# Mutating a nanobody against Cystatin-1

Target, Cystatin-1: QRGFVGGWSQVDPKIRPDLLELAHFAVASQTAGLEYYHTVLELTKASQQVVAGVNYKLTLKVAPSKCKVSETVYSKELCQPQLNAAPKDCEAQLYVVPWRNTKEVTSFECN

Starting nanobody, numbered sequentially along the chain: QVQLVESGGGMVQPGGSLRLSCAASGFTFSSSLMSWVRRAPGKGPEWVSVILPGDNLTSYADSVEGRFTISRDNAKNTLYLQMNSLKPEDTALYYCARFVLSLKDDKIYWGQGTQVTVSS

Predicted structure:
């Protein structure tokens, strides 16, 4: 079997709890210009592409969390969304090679 | 409790074929990223192949591409590796592996392995 180039496949986030973990990893890594970490409200769409690892494309709803970037290490359990925080729609792309313990956010864009 | 039990290994002559199986239990198999990893004598683990959940996309190490085929049967909670055109360098202990992605540290669950020996 040859590798797939440009072959993105959509997957159902509801049967992929591992992708919700990647979503939290992505928001945890995105701290530039923020006083508070964002946290994931929902993983609404996910796509995957096999290369020499796995590229993921995740569509997320995020919101500012109760955790200040300057004071806390991100924790999905502790960094709950702020009351009445307005959600944002974001798209994260990640490159993951589990057998090399590699996990990297390659793009993160919000509307 | 996660359990992975490999079987189907054995001795085979070069050019021969074997089919490995991995019986899985204790987790949702159909939503799991599954892989085969091998360990040759005196060497560290070498990734062989991966199959993604959902769409069953696969990828292979260059050394086995075109000769090995990974597949899964979600109804039987079983992972397979069809190995064709076997070479002496394929001799190794073959492990079924489940990779669990995590915010902090990824976890890898292994079986006990099944031995494949390719010799004339």
């Amino acid at each position: 079997q040859r590798g797939f180039v440009g072959g993105w496949s959509q997957v159902d986030p509801k049967i992929r709890p591992d992708l919700l973990e990647l979503a939290h990893f992505a928001v945890a890594s995105q701290t530039a210009g923020l006083e508070y970490y964002h946290t994931v409200l929902e993983l609404t769409k996910a796509s995957q592409q096999v290369v020499a690892g796995v590229n993921y494309k995740l569509t997320l709803k995020v919101a500012p969390s109760k955790c200040k970037v300057s004071e806390t290490v991100y924790s999905k359990e502790l960094c709950q969304p702020q009351l009445n925080a307005a959600p944002k729609d974001c798209e994260a792309q990640l490159y993951v090679v589990p057998w090399r313990n590699t996990k990297e956010v390659t793009s993160f864009e919000c509307n | 409790q996660v359990q992975l039990v490999e079987s189907g290994g054995g001795m085979v002559q070069p050019g021969g074929s074997l089919r490995l199986s991995c019986a899985a239990s204790g987790f949702t198999f159909s939503s799991s990223l599954m892989s085969w990893v091998r360990r040759a004598p005196g060497k560290g683990p070498e990734w062989v192949s991966v199959i993604l959940p959902g769409d069953n996309l696969t990828s292979y190490a260059d050394s086995v591409e075109g000769r090995f085929t990974i597949s899964r049967d979600n109804a039987k909670n079983t992972l397979y590796l069809q190995m064709n055109s076997l070479k002496p360098e394929d001799t190794a202990l073959y492990y079924c592996a489940r990779f669990v992605l995590s915010l902090k540290d990824d976890k890898i669950y292994w079986g006990q392995g099944t031995q494949v020996t390719v010799s004339s």

All structures and shifts in binding described here are computed predictions, untested by experiment.

## Aspartate 55 to tryptophan, threonine 58 to aspartate

These CDR2 mutations leave predicted binding about where it starts. In the starting nanobody, Asp55 hydrogen-bonds to target Ser9 and Gln48, while Thr58 only grazes target Val50. The mutant cannot be placed reliably, so its contacts offer no explanation. The starting sequence remains the baseline.

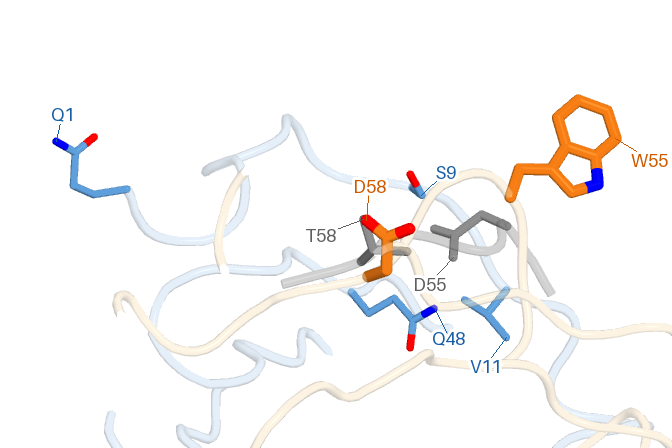
Aspartate 55 to tryptophan and threonine 58 to aspartate, with old side chains gray, new ones orange, and target Gln1, Ser9, Val11 and Gln48 blue. The close-ups each come from a single predicted structure, whose polar contacts are dashed; the text goes by what most predictions agree on, which may be fewer bonds.

## Valine 50 to tryptophan, proline 53 to glutamine, serine 102 to tryptophan

This design is expected to be a weaker binder and is set aside. In the baseline, binder Val50 rests against target Trp99, Pro53 meets target Arg16, and Ser102 makes a backbone hydrogen bond with target Lys103. The tryptophans may be too bulky for these sites, but the new arrangement is uncertain.

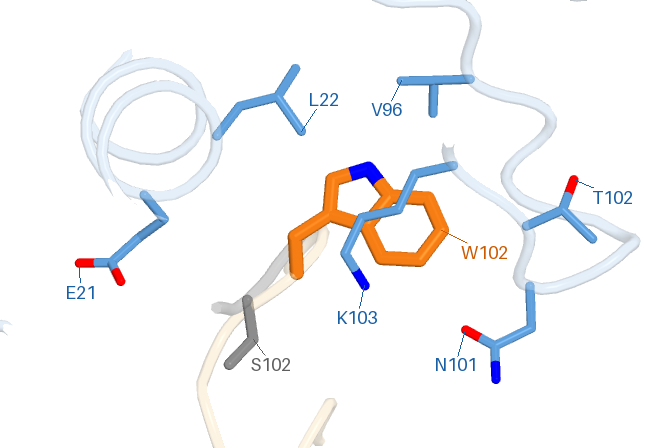
Serine 102 to tryptophan, with target Glu21, Leu22, Val96 and Lys103.

## Aspartate 55 to glutamine, phenylalanine 99 to valine, leucine 103 to glutamine

Together these mutations are predicted to diminish binding, and the baseline stands. Binder Phe99 normally covers target Pro98 and Trp99, and binder Leu103 lies against target His24, Phe25 and Tyr74. Shrinking one and making the other polar plausibly costs hydrophobic contact, though no dependable model of the complex confirms it.

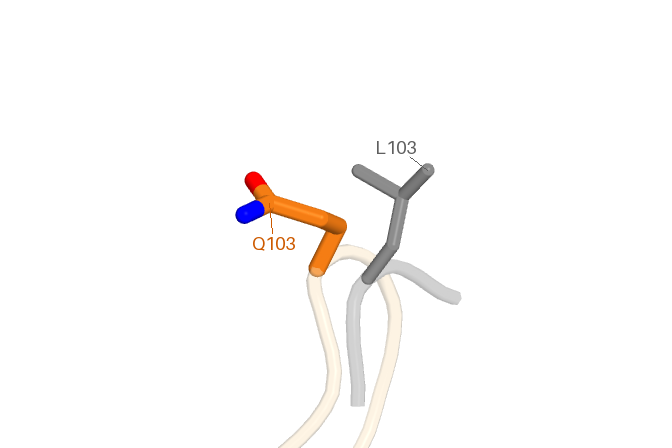
Leucine 103 to glutamine, with the old binder superimposed on the new pose.

## Leucine 57 to glutamine, phenylalanine 99 to tyrosine

The result is a large predicted gain. Binder Leu57 offers only nonpolar contact with target Phe4 and Val50. Gln57 still touches that valine and adds hydrogen bonds to the target backbone at Gly7, Gln48 and Val50. Binder Tyr99 meets target Pro98 and Trp99 just as phenylalanine does.

An amide can both donate and accept hydrogen bonds, which suits exposed backbone and may explain the gain, although neither mutation is tested alone. Both enter the baseline.

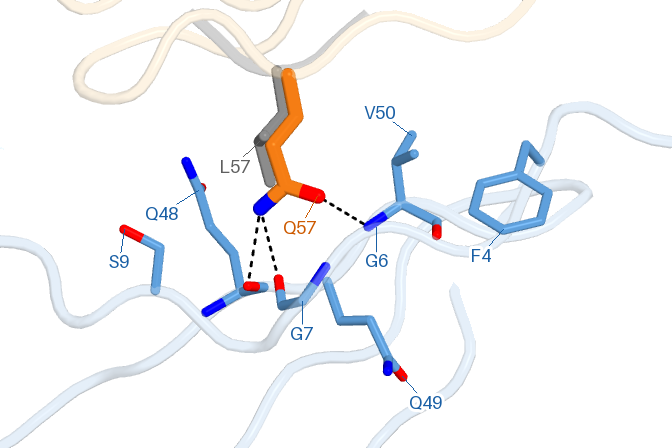
Leucine 57 to glutamine, with target Phe4, Gly7, Gln48 and Val50.

## Leucine 33 to tryptophan, leucine 103 to phenylalanine, aspartate 105 to lysine

This combination is expected to be a much stronger binder. In CDR1, Leu33 scarcely reaches target Val54, Tyr56 and Pro98. Trp33 settles against them and target Trp99, and hydrogen-bonds to target Asp18, as befits a broad ring carrying an NH donor.

In CDR3, Phe103 keeps the backbone hydrogen bond to target Glu21 and the contacts with target His24, Phe25 and Tyr74, and now also presses against the target's Glu21, Ser75 and Lys76. Binder Lys105 finds no lasting partner. Elsewhere, binder Gln57 takes over from Asp55 in bonding to target Ser9, and binder Lys104 gains a backbone bond to target Lys103. Fuller coverage by the aromatic rings is the likely benefit, and all three mutations carry forward.

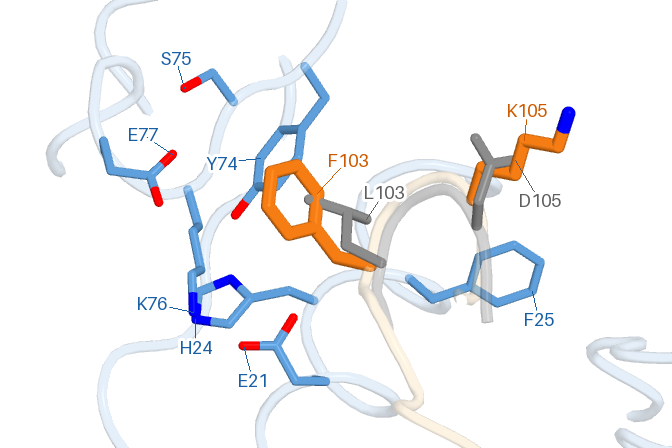
Leucine 103 to phenylalanine and aspartate 105 to lysine, with target Glu21, His24, Phe25, Tyr74, Ser75 and Lys76.

## Glutamine 57 to asparagine, tyrosine 99 to phenylalanine

Predicted binding is essentially unchanged, so the baseline stays. The shorter binder Asn57 still touches target Val50 but loses the bond to target Ser9, while binder Phe99 preserves the ring's contacts. In this setting, neither that bond nor the tyrosine hydroxyl appears essential.

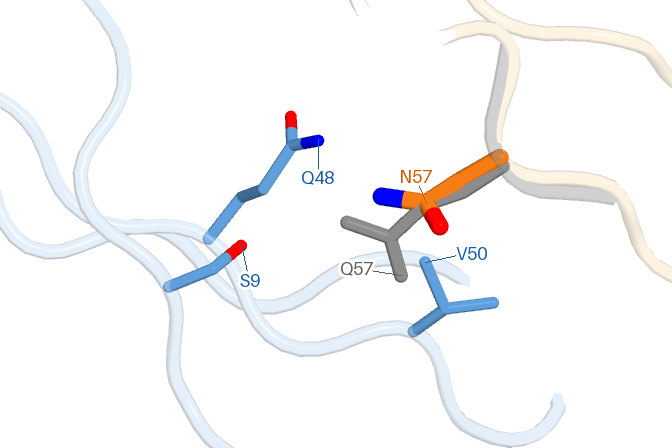
Glutamine 57 to asparagine, with target Ser9, Gln48 and Val50.

## Leucine 101 to isoleucine, phenylalanine 103 to leucine

The pair gives a poorer predicted binder and is dropped. Binder Ile101 retains target Asp18, Leu22 and Pro98 but lets go of target Val96, which binder Trp33 picks up. Binder Leu103 keeps its backbone bond but no longer leans on target Glu21, Ser75 and Lys76. The smaller footprint at 103 is a plausible cause, though not an isolated one.

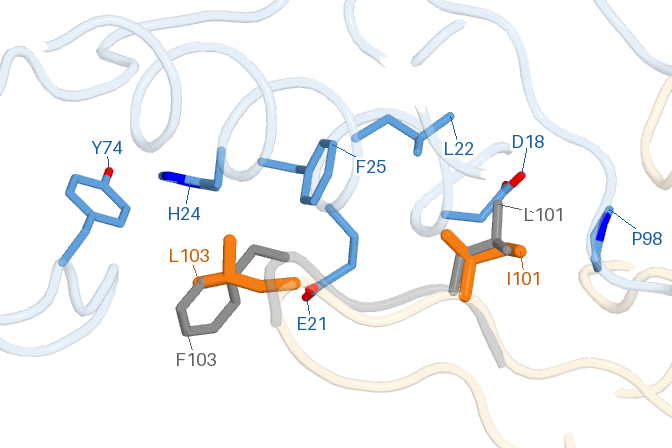
Phenylalanine 103 to leucine and leucine 101 to isoleucine, with target Asp18, Leu22, His24, Tyr74 and Pro98.

## Serine 31 to glycine, leucine 101 to isoleucine, lysine 104 to aspartate

A large predicted loss follows, and the baseline is kept. Binder position 31 has no stable contact before or after, Ile101 again gives up target Val96, and Asp104 maintains the backbone bond to target Lys103. Binder Phe103 slips off target Ser75 and Lys76, and binder Gln57 loses target Ser9. These modest shifts do not clearly explain so steep a drop.

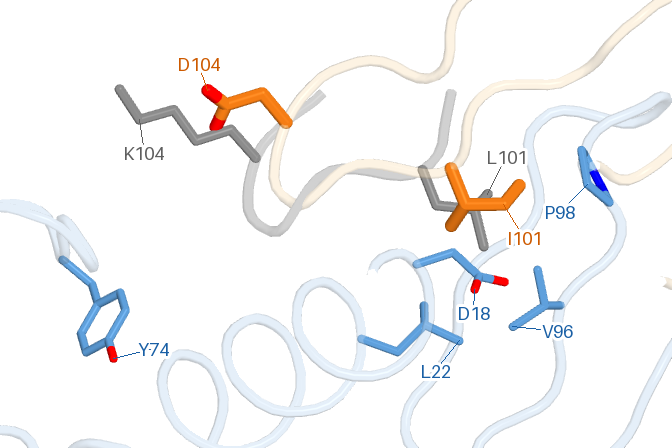
Leucine 101 to isoleucine and lysine 104 to aspartate, with target Asp18, Leu22, Tyr74, Val96 and Pro98.

## Tryptophan 33 to leucine, phenylalanine 103 to leucine

Restoring both leucines is predicted to diminish binding sharply. Binder Leu33 holds only target Pro98, losing the bond to target Asp18 and the rest of the hydrophobic patch, while Leu103 again covers less surface. Binder Lys105 is still present, so the comparison supports the aromatic pair as the source of the earlier gain. Both rings stay in the baseline.

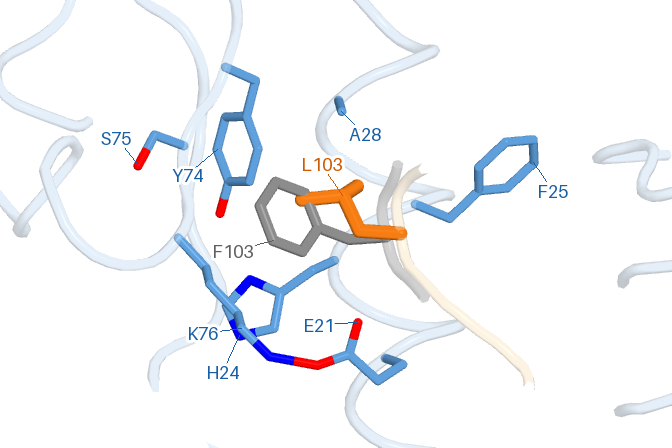
Phenylalanine 103 to leucine, with target Glu21, His24, Phe25, Tyr74, Ser75 and Lys76.

## Tryptophan 33 to leucine, leucine 101 to proline, phenylalanine 103 to leucine

This design is a poorer predicted binder than the baseline and is not adopted. Binder Leu33 again keeps only target Pro98, Pro101 loses target Val96 and Pro98, and Leu103 stops resting against target Glu21 and Ser75. The loss is milder than with the two leucines alone, which the contacts do not explain.

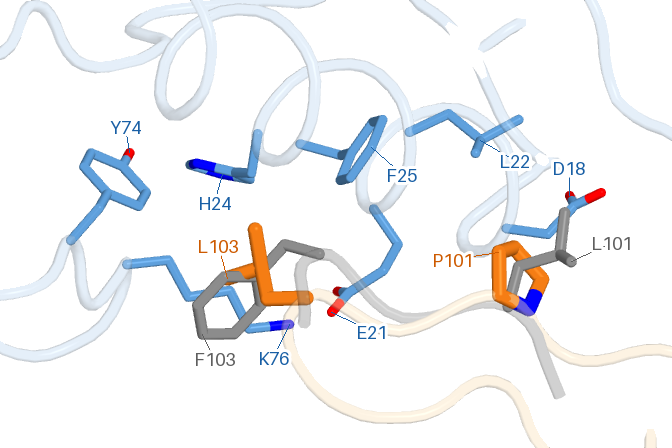
Phenylalanine 103 to leucine and leucine 101 to proline, with target Asp18, Leu22, His24, Tyr74 and Lys76.

## Tyrosine 99 to glycine, phenylalanine 103 to methionine

The mutant is expected to be a far weaker binder and is discarded. With no side chain, binder Gly99 abandons target Pro98 and Trp99. Binder Met103 preserves much of the phenylalanine's footprint, including target His24, Phe25, Tyr74 and Lys76. The missing ring at 99 is therefore the likelier cause, perhaps compounded by a more flexible loop.

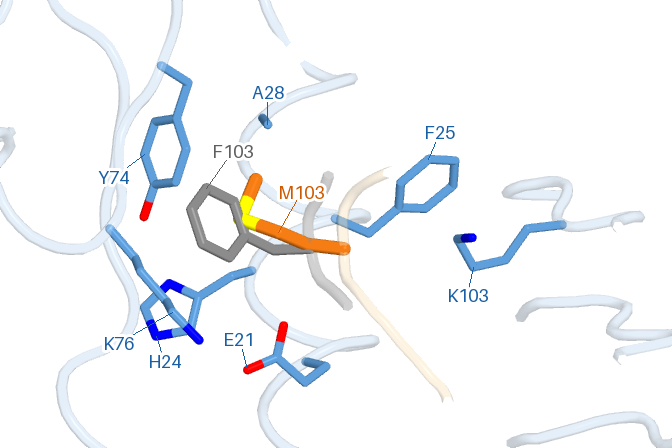
Phenylalanine 103 to methionine, with target Glu21, His24, Phe25, Tyr74 and Lys76.

## Tryptophan 33 to valine, serine 102 to asparagine, aspartate 106 to tryptophan

These mutations bring a large predicted loss, and none is kept. The modelled complex is unreliable, so only the old contacts are informative. Valine is probably too small to replace binder Trp33 and has no side-chain donor for target Asp18. Replacing binder Asp106 also removes the charge that forms a salt bridge with target Lys103.

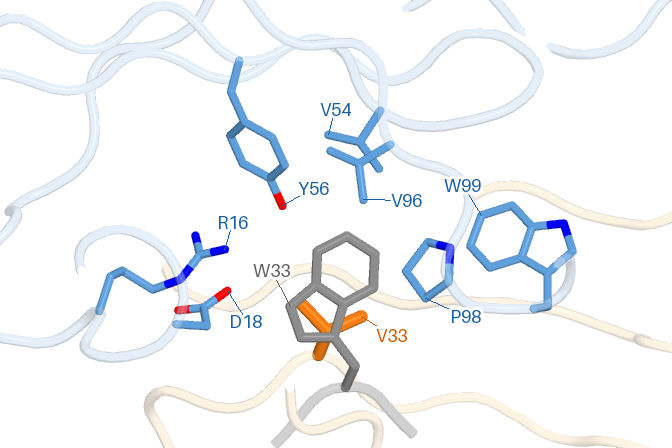
Tryptophan 33 to valine, with target Asp18, Val54, Tyr56, Pro98 and Trp99.

## Tryptophan 33 to leucine, serine 102 to glycine, lysine 104 to proline

Binding is predicted to weaken, so the baseline holds. Binder Leu33 only skims target Val54, Tyr56 and Pro98. Binder Gly102 keeps its backbone bond to target Lys103, whereas Pro104, which lacks a backbone NH and restricts the loop, loses its own. Binder Leu101 also parts from target Leu22 and Pro98. Any of these losses could contribute.

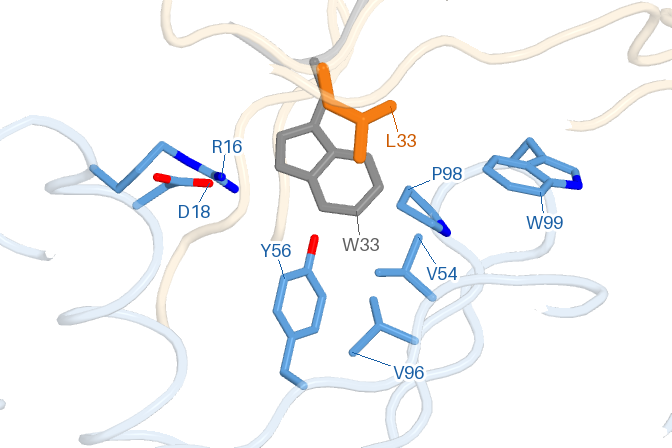
Tryptophan 33 to leucine, with target Asp18, Val54, Tyr56, Pro98 and Trp99.

## Tyrosine 99 to glutamine, serine 102 to lysine

This is a much poorer predicted binder and goes no further. Glutamine puts a flexible polar group where the binder's ring lies against target Pro98 and Trp99. Lysine adds positive charge at a position that bonds to target Lys103, itself positive. Lost packing and repulsion are both plausible, but there is no trustworthy structure to check them against.

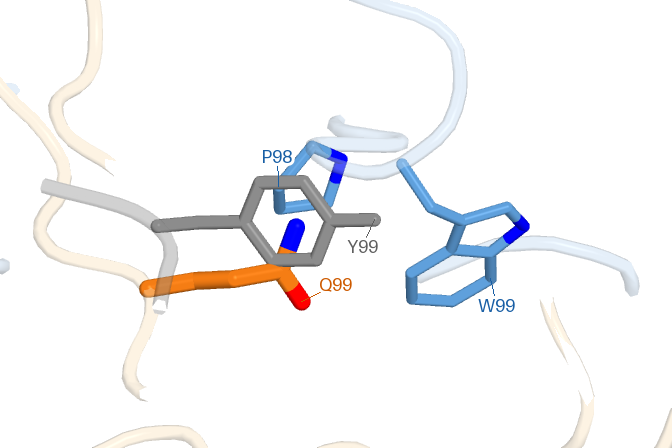
Tyrosine 99 to glutamine, with target Pro98 and Trp99.

## Aspartate 55 to methionine, phenylalanine 103 to tyrosine

Expected binding stays about level, and the baseline is unchanged. Binder Tyr103 keeps the phenylalanine's contacts and adds hydrogen bonds to target Glu77 and the backbone of target Lys76. Binder Met55 loses the bond to target Gln48, which binder Gln57 takes up in place of target Ser9, and binder Lys104 loses its backbone bond. The changes may cancel, or the new bonds may merely replace bonds to water.

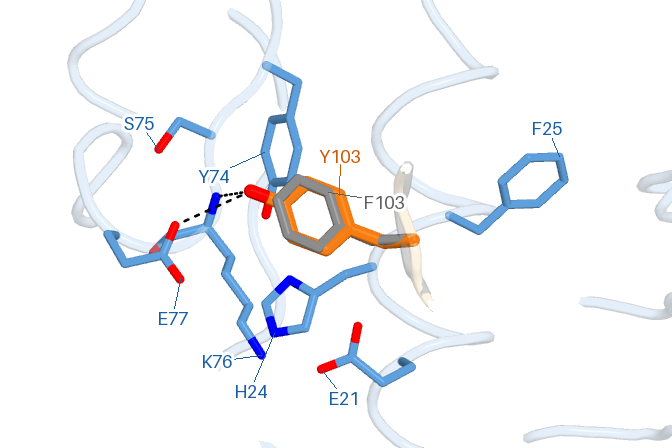
Phenylalanine 103 to tyrosine, with target Glu21, His24, Tyr74, Lys76 and Glu77.

## Glutamine 57 to threonine, leucine 101 to isoleucine, lysine 104 to aspartate

This set is predicted to boost binding and becomes the baseline. Binder Thr57 loses the bond to target Ser9 and only brushes target Gln48 and Val50. Binder Ile101 keeps target Asp18, Leu22 and Pro98, while binder Phe103 loses target Phe25. Binder Asp104 retains the backbone bond to target Lys103, against which binder Asp106 now also nestles.

An acid near that lysine might help, yet the same mutations at 101 and 104 accompany a large predicted loss when combined with serine 31 to glycine. Their effect seems to depend on context, and the contacts do not account for the gain.

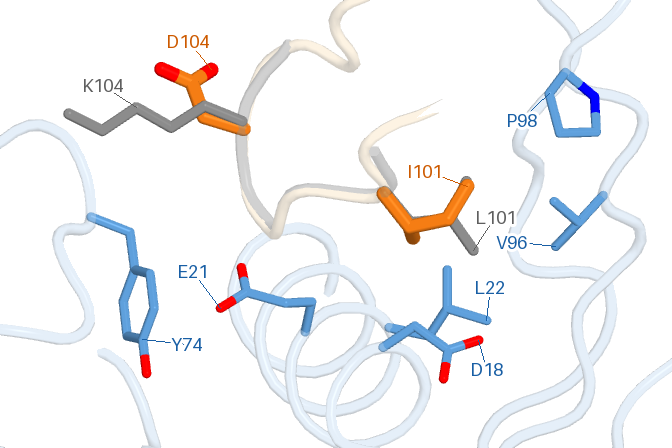
Leucine 101 to isoleucine and lysine 104 to aspartate, with target Asp18, Glu21, Leu22, Val96 and Pro98.

## Serine 30 to arginine, serine 31 to glycine, isoleucine 108 to threonine

No appreciable change in binding is predicted, and the mutations are not kept. Binder Arg30, like the serine, has no steady partner. Gly31 trades contact with target Pro17 for a faint touch on target Asp18, and Thr108 gives up a marginal contact with target Pro98. These positions look peripheral, and glycine at 31 does not appear harmful in every setting.

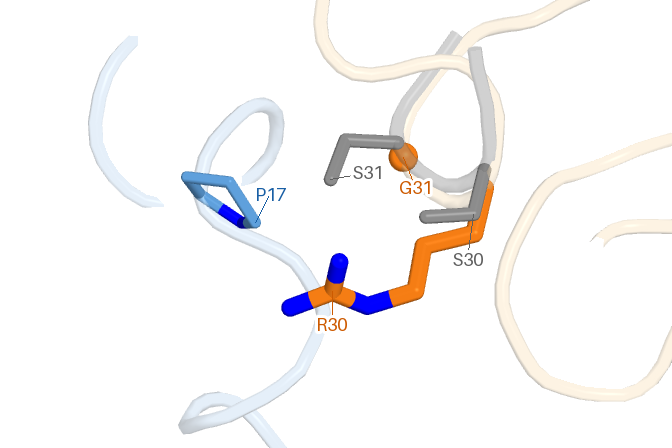
Serine 31 to glycine and serine 30 to arginine, with target Pro17.

## The final design and what the predictions favor

The best design overall combines leucine 33 to tryptophan, leucine 57 to threonine, phenylalanine 99 to tyrosine, leucine 101 to isoleucine, leucine 103 to phenylalanine, lysine 104 to aspartate and aspartate 105 to lysine. It is expected to be a far stronger binder than the starting nanobody, and its interface is modelled with confidence.

Final sequence: QVQLVESGGGMVQPGGSLRLSCAASGFTFSSSWMSWVRRAPGKGPEWVSVILPGDNTTSYADSVEGRFTISRDNAKNTLYLQMNSLKPEDTALYYCARYVISFDKDKIYWGQGTQVTVSS

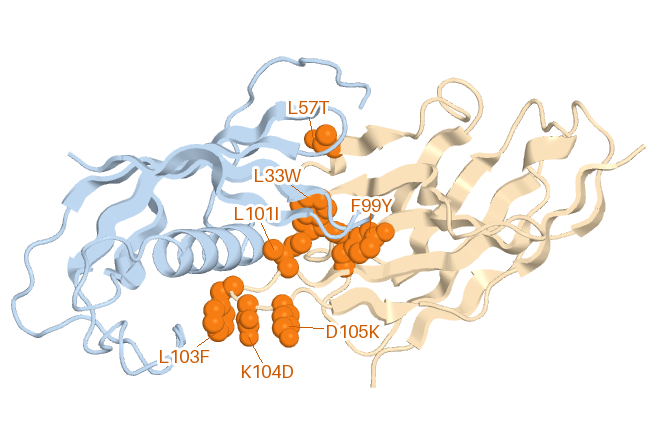
The whole final complex, with the target pale blue, the binder pale orange and side chains that differ from the start as orange spheres.

The predictions favor a binder built around aromatic side chains at 33, 99 and 103. Tryptophan at 33 spans target Val54, Tyr56, Val96, Pro98 and Trp99 while hydrogen-bonding to target Asp18. Tyrosine or phenylalanine at 99 covers target Pro98 and Trp99, with binder Trp47 and Val50 also meeting that tryptophan. Phenylalanine at 103, or apparently tyrosine, fits against the target helix at Glu21 and His24 and the target loop from Tyr74 to Lys76.

Around these, the predictions favor leucine or isoleucine at 101 against target Leu22 and Pro98, a CDR3 backbone able to bond with target Glu21 and Lys103, and aspartate at 106 for the salt bridge, though that residue is never changed alone. Binder position 57 accepts several neutral polar side chains, and extra hydrogen bonds do not reliably improve predicted binding. The predictions disfavor designs that replace the aromatic rings with smaller or non-aromatic residues and, more tentatively, those that put bulk or positive charge at binder position 102.